# Fitting a minibinder to bacterial RimI

This site on the bacterial ribosomal protein S18 acetylase RimI poses a problem of mixed chemistry: small alanines and larger hydrophobic side chains lie among acidic and basic groups. A binder has to cover nonpolar surface while accommodating the charges around it. All structures and outcomes here come from computation, not from experiment.

Target: MHQIRISPMSINDHAAAMALWQNTPGIGLSAADEAKAMQSYLQRNPDLSQCAWANELLVGTVLAGHDGRRGYLHHLCVRDDFRHRGVGRRMITGALEGLAALGLEKAHAFLFTDNETGRKFWDRIGWTWRTDIGVVSVTIEEALK

Starting binder: NDVSQSELESLAKEKGIAEEFSPFGGKMTLQDLFFIIQRIKQRLLSGEISSEQDYKNFFLYVEVYEEALELKKKR

Backbone model:
Amino acid sequence: MHQIRISPMSINDHAAAMALWQNTPGIGLSAADEAKAMQSYLQRNPDLSQCAWANELLVGTVLAGHDGRRGYLHHLCVRDDFRHRGVGRRMITGALEGLAALGLEKAHAFLFTDNETGRKFWDRIGWTWRTDIGVVSVTIEEALK
Amino acid sequence: NDVSQSELESLAKEKGIAEEFSPFGGKMTLQDLFFIIQRIKQRLLSGEISSEQDYKNFFLYVEVYEEALELKKKR
Repeated sequence: MHQIRISPMSINDHAAAMALWQNTPGIGLSAADEAKAMQSYLQRNPDLSQCAWANELLVGTVLAGHDGRRGYLHHLCVRDDFRHRGVGRRMITGALEGLAALGLEKAHAFLFTDNETGRKFWDRIGWTWRTDIGVVSVTIEEALK
Repeated sequence: NDVSQSELESLAKEKGIAEEFSPFGGKMTLQDLFFIIQRIKQRLLSGEISSEQDYKNFFLYVEVYEEALELKKKR
């Protein structure tokens, strides 16, 4: 029986990760996911983001970072033919261990409101759906004009 | 026009690497094979892997990929 290996994401994994994200419903892609931006993100957040491998095949990702106050997870993704094997939970554990080692006590993830599959996953692993806080956003350039 | 998993498995069997193409209960596509090859190449170039067997495996993967591209081209 082959095992799934979990390891920190490297910029060398970006092309495979992008292909996985593009094939996964519910993953919102932006300029922040392009190679140069991703390299900067990984350099600022070493060893936090995780990949899952079935031999040499990328089968899962989670991006993880922090702002010094809270951890943030993005792009939690497990290839559909590898789901329900605990891969997502294992990647999240790796990210949380890294965040805890940095002294962070809490992490957040953002979900699109219509992502029922994602919501069920986070509920199953014991993360709290918040109803007491909201997110407000602005495009910085627009706000400064 | 894509190459099926069964066709990829058949090509891998001809090269004696069928078990390498059946990762952990998942299905492999031609795109998957492309990224597997790129990862192995990266690991060889960095020195993370370097044995004679690692190079032999790499070239067998490439041969399967090239033959699969020939099948796709004929469609």

Each round alters the binder and compares the result with the baseline, the best design so far.

## Round 1: p.Phe24Tyr

What does adding a hydroxyl to this helix 2 ring do?

Prediction: The calculation has no clear preference. Phe24 packs against target Ala54 and Phe82, whereas tyrosine lies against Asn55 and Leu57 and hydrogen-bonds to Asn55 and the Glu56 backbone. The baseline stands.

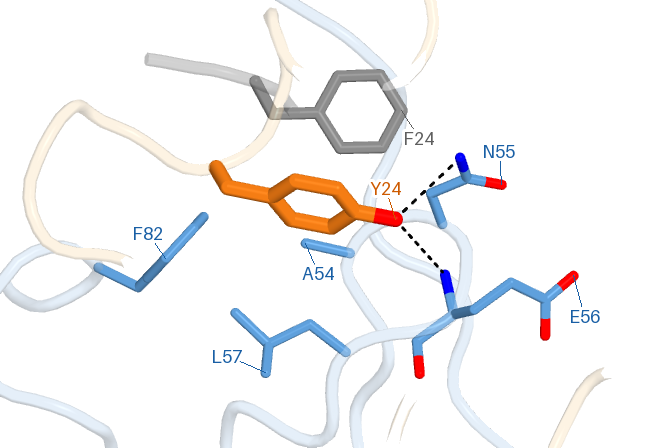
Binder p.Phe24Tyr near target Asn55, Glu56 and Leu57, with the old side chain gray, the new one orange and target residues blue. The close-ups each come from a single predicted structure, whose polar contacts are dashed; the text follows the consensus of the predictions, so the two can differ.

## Round 2: p.Phe24Ser

What if the ring goes altogether?

Prediction: Serine gives a comparable predicted binder, and Phe24 stays. The ring's packing gives way to a backbone hydrogen bond with target Arg85, suggesting that the ring is dispensable here.

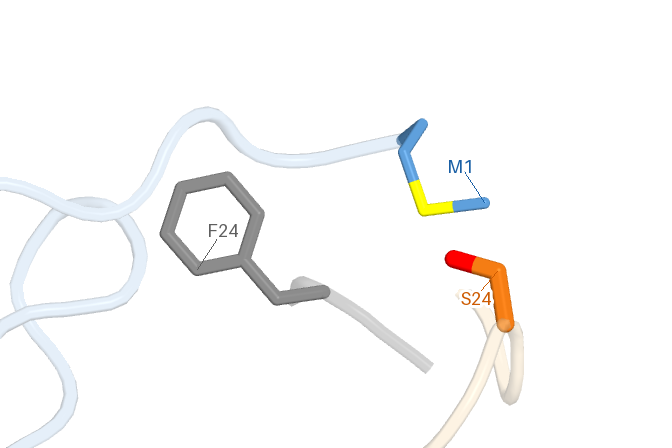
Binder p.Phe24Ser with target Met1.

## Round 3: p.Asp32Ala

How does helix 3 fare without this carboxylate?

Prediction: The calculation strongly disfavors alanine. Asp32 forms a salt bridge with target Arg79 and rests against Leu57. Without it, the model cannot place the binder reliably, so this charge pair probably anchors the interface.

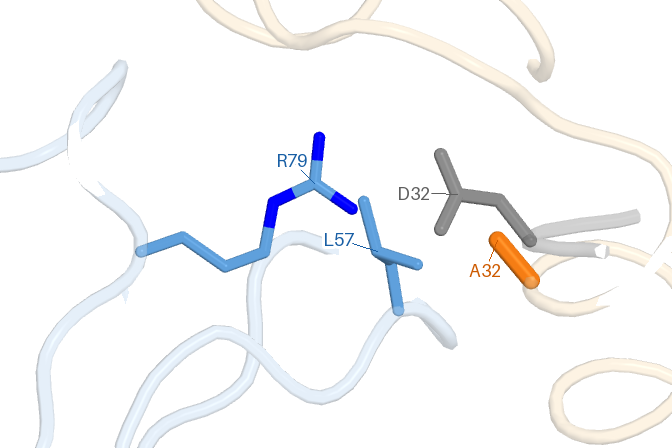
Binder p.Asp32Ala with target Leu57 and Arg79.

## Round 4: p.Phe24His

How does a polar ring compare at position 24?

Prediction: Histidine is neither favored nor disfavored, leaving the baseline unchanged. Like serine, it trades the original packing for a backbone hydrogen bond to target Arg85.

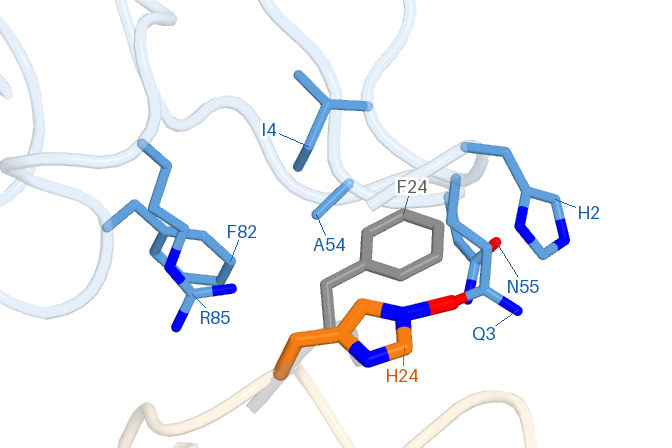
Binder p.Phe24His near target Ala54, Phe82 and Arg85.

## Round 5: p.Ile40Lys

What follows from a positive charge here in helix 3?

Prediction: This is a better predicted binder and becomes the baseline. Isoleucine only packs against target Glu56. Lysine keeps that packing and adds a salt bridge, which plausibly suits an acidic neighbor better.

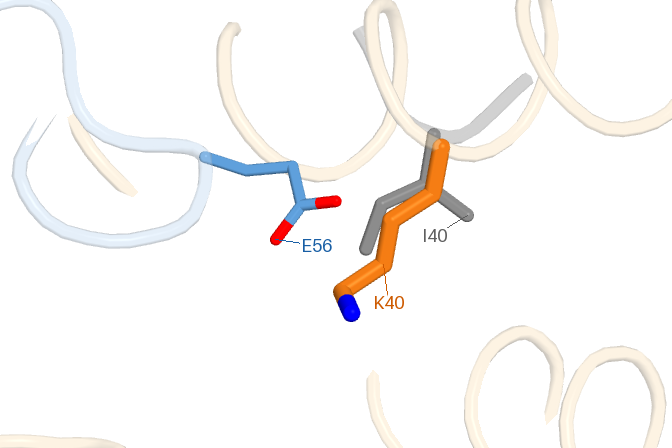
Binder p.Ile40Lys beside target Glu56.

## Round 6: p.Ile36Val

What is the effect of one carbon fewer in helix 3?

Prediction: The calculation favors valine, which joins Lys40 in the baseline. Both side chains pack against target Glu56 and Leu57, while binder Phe24 loses its contact with target Phe82. A smaller residue may fit more easily, but the contacts do not explain the gain.

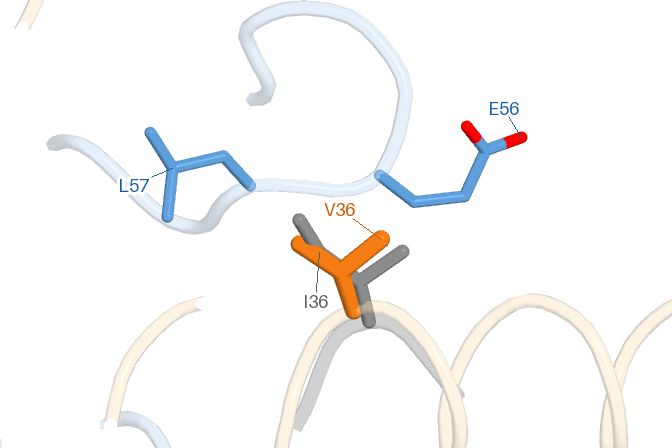
Binder p.Ile36Val with target Glu56 and Leu57.

## Round 7: p.Phe24His + p.Gly26Val + p.Glu48Pro

How do a helix 2 substitution and two loop substitutions combine?

Prediction: They make a much poorer predicted binder. His24 meets target Gln3, Ile4 and Phe82. Val26 packs on target Leu57 and Phe82, where glycine only grazed Asp81 and Phe82, and position 48 stays off the interface. Binder Arg39 takes over Lys40's salt bridge to target Glu56. Histidine alone was neutral earlier, so loop strain from valine or proline is a possible, unisolated cause.

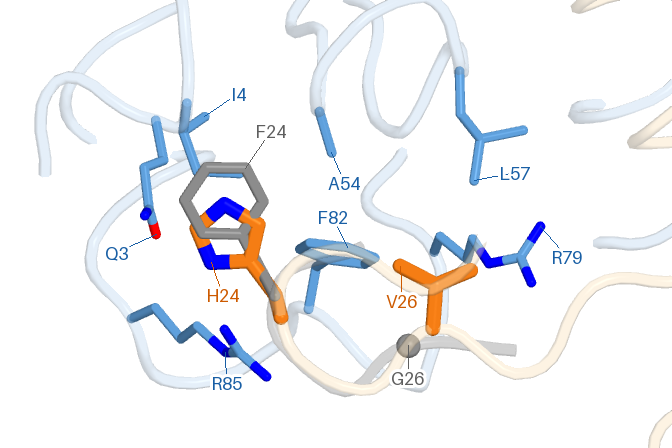
Binder p.Phe24His + p.Gly26Val near target Gln3, Ile4, Leu57 and Phe82.

## Round 8: p.Lys40Leu

What does leucine do in place of this lysine?

Prediction: Leucine is disfavored by the calculation. It packs against target Glu56 but cannot form a salt bridge, though binder Arg39 gains one. Binder Gln31 also loses its hydrogen bond to target Asn23. With both isoleucine and leucine trailing lysine, charge appears to matter here.

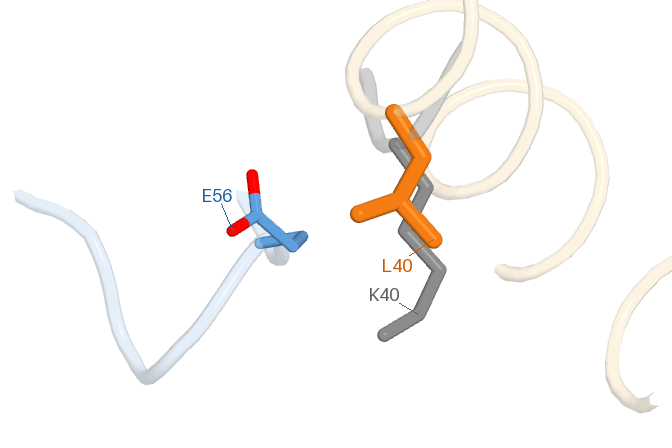
Binder p.Lys40Leu beside target Glu56.

## Round 9: p.Gln31Met

What happens when a helix 3 amide becomes a thioether?

Prediction: A poorer predicted binder results. Gln31 hydrogen-bonds to target Asn23, while methionine finds no lasting partner. The salt bridge to target Glu56 again passes from Lys40 to Arg39. The lost amide pairing is a likely cost.

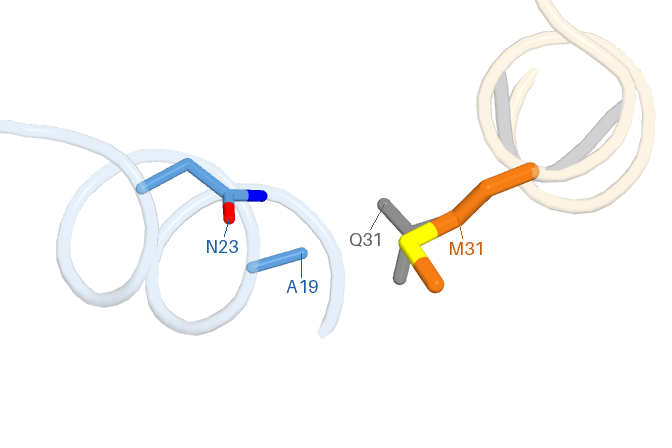
Binder p.Gln31Met near target Ala19 and Asn23.

## Round 10: p.Phe24Tyr + p.Gly26Lys + p.Met28Leu

What comes of changing position 24 along with the following loop?

Prediction: The calculation favors the trio, making it the baseline. Tyr24 leaves phenylalanine's contacts near the target's N-terminus for Leu57, which Leu28 also covers, where methionine had no steady contact. Lys26 replaces glycine's glancing touch with a backbone hydrogen bond to target Asp81. Binder Ser22 and Pro23 gain contacts with target His2, and Pro23 with Asn55. Fuller coverage of Leu57 may help, but no single substitution can be credited.

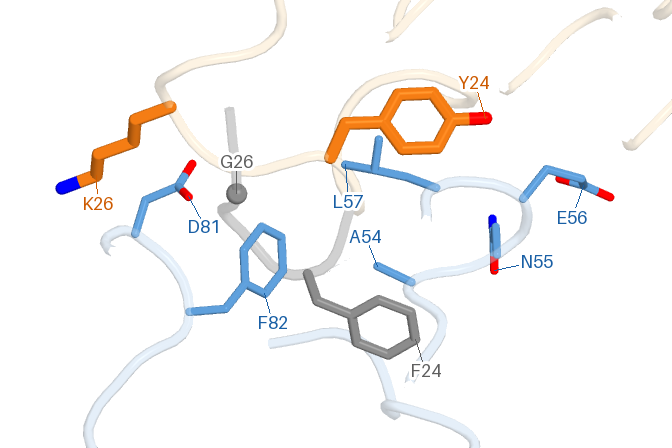
Binder p.Phe24Tyr + p.Gly26Lys near target Leu57 and Asp81.

## Round 11: p.Arg39His

How does a shorter, mostly neutral side chain fare in helix 3?

Prediction: Histidine yields a poorer predicted binder. It keeps the packing on target Trp53 and hydrogen-bonds to Glu56, but loses arginine's salt bridge to Asp13. Binder Lys40's bridge also goes. These losses apparently outweigh removing a positive charge from beside target Arg5.

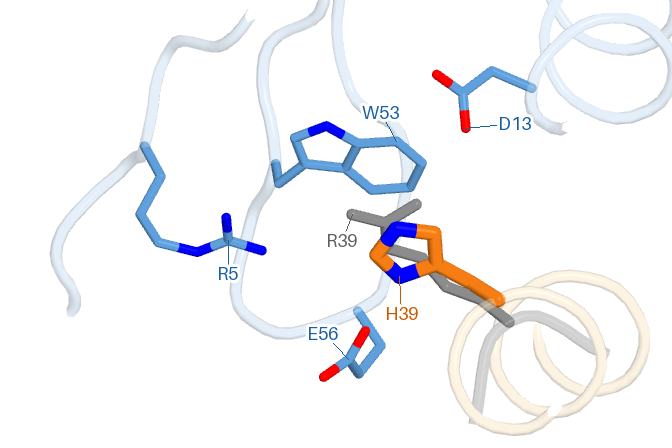
Binder p.Arg39His with target Arg5, Asp13, Trp53 and Glu56.

## Round 12: p.Glu19Leu

What does swapping an acid for leucine in helix 2 do?

Prediction: The calculation disfavors it. Neither residue steadily touches the target, yet the pose shifts: binder residues 22–24 lose contacts with target His2, Asn55 and Leu57, while new ones form with Leu57, Asp81 and Phe82. The effect seems indirect.

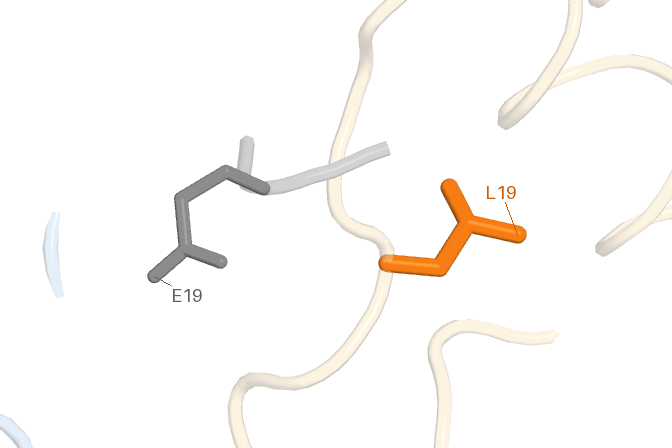
Binder p.Glu19Leu, with no target residue close enough to draw.

## Round 13: p.Gly25Pro

What if this loop position becomes rigid?

Prediction: Proline makes a far poorer predicted binder. It packs against target Leu57, Asp81 and Phe82, where glycine hardly makes contact, but binder Lys27 loses its packing on Asp80 and backbone bond to Asp81. The loop may need backbone angles that proline cannot adopt.

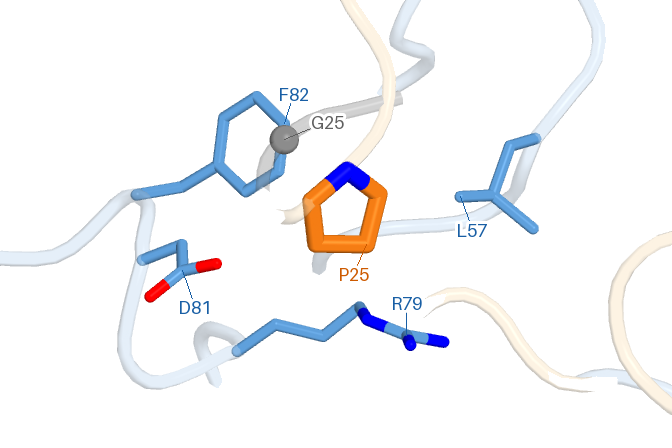
Binder p.Gly25Pro near target Leu57, Asp81 and Phe82.

## Round 14: p.Ala12Leu + p.Tyr24Phe + p.Gln42Ser

How does one substitution in each of helices 1 to 3 play out?

Prediction: The set is strongly disfavored by the calculation. Position 12 stays off the interface, Phe24 gives up tyrosine's packing on target Leu57, and Ser42 loses glutamine's faint touch on target Asn12. Round 10's new contacts from binder Ser22 and Lys26 also vanish. Tyrosine may matter in the revised loop, but the three effects cannot be separated.

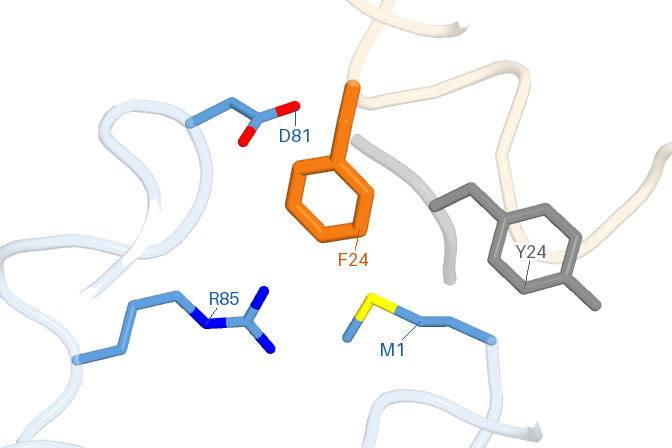
Binder p.Tyr24Phe with target Met1, Asp81 and Arg85.

## Round 15: p.Phe35Tyr

What does a hydroxyl do on this helix 3 ring?

Prediction: The two are similar predicted binders, so Phe35 remains. Either ring covers target Ala15, Ala16 and Ala19, whose small side chains presumably leave room for a flat aromatic face.

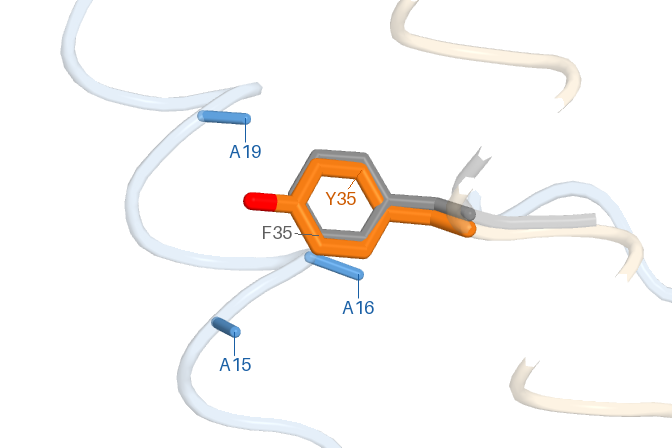
Binder p.Phe35Tyr over target Ala15, Ala16 and Ala19.

## Round 16: p.Pro23Leu + p.Lys27Gly + p.Arg43Pro

What results from changing helix 2, the loop and helix 3 together?

Prediction: The calculation heavily disfavors this combination. Leu23 only brushes target His2 and Asn55, where proline packed. Gly27 keeps the backbone bond to target Arg79 but drops lysine's Asp80 salt bridge and Asp81 contacts. Pro43 loses arginine's bridge to target Glu56 and may distort helix 3. Any of these could contribute.

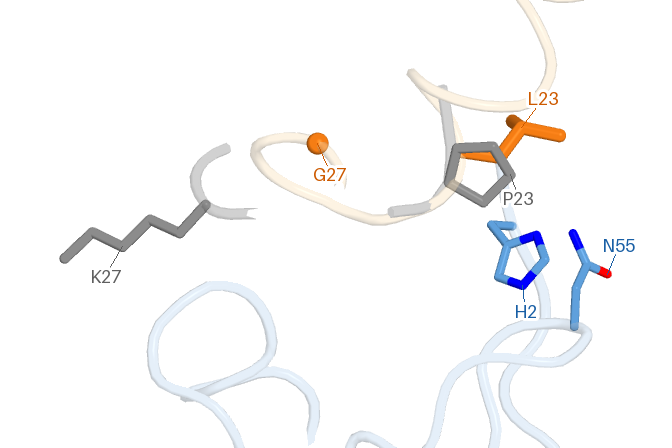
Binder p.Lys27Gly + p.Pro23Leu with target His2 and Asn55.

## What RimI asks of a binder

The best design comes from round 10. It carries p.Phe24Tyr + p.Gly26Lys + p.Met28Leu + p.Ile36Val + p.Ile40Lys and is a far better predicted binder than the start, with a confidently modelled interface.

Final binder: NDVSQSELESLAKEKGIAEEFSPYGKKLTLQDLFFVIQRKKQRLLSGEISSEQDYKNFFLYVEVYEEALELKKKR

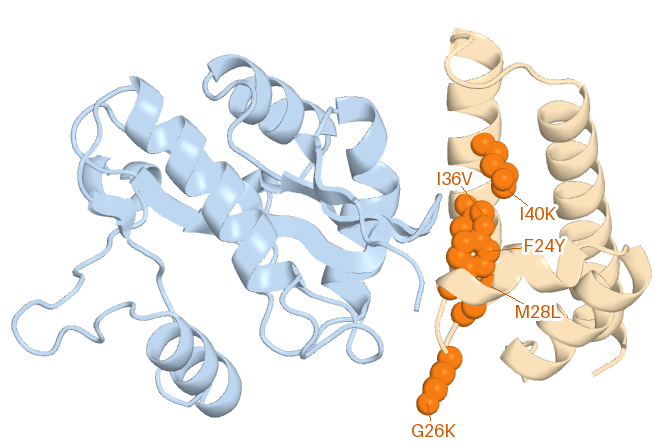
The final complex, with the target pale blue, the binder pale orange and changed side chains as orange spheres.

The predictions favor matched polar partners along helix 3: Asp32 for target Arg79, Arg39 for Asp13, Lys40 for Glu56 and Gln31 for Asn23. Between them, they favor valine over isoleucine at position 36 and accept either phenylalanine or tyrosine at 35, over the target's alanines.

In the favored model, Tyr24 and Leu28 cover target Leu57, Lys26 and Lys27 engage the Arg79–Asp81 loop, and Arg43 also pairs with Glu56, though these roles are not isolated in the final design. The calculations argue against removing the charges at 32, 39 and 40, replacing Gln31 or Glu19 with the nonpolar residues tried, and putting proline at 25, even though it adds packing.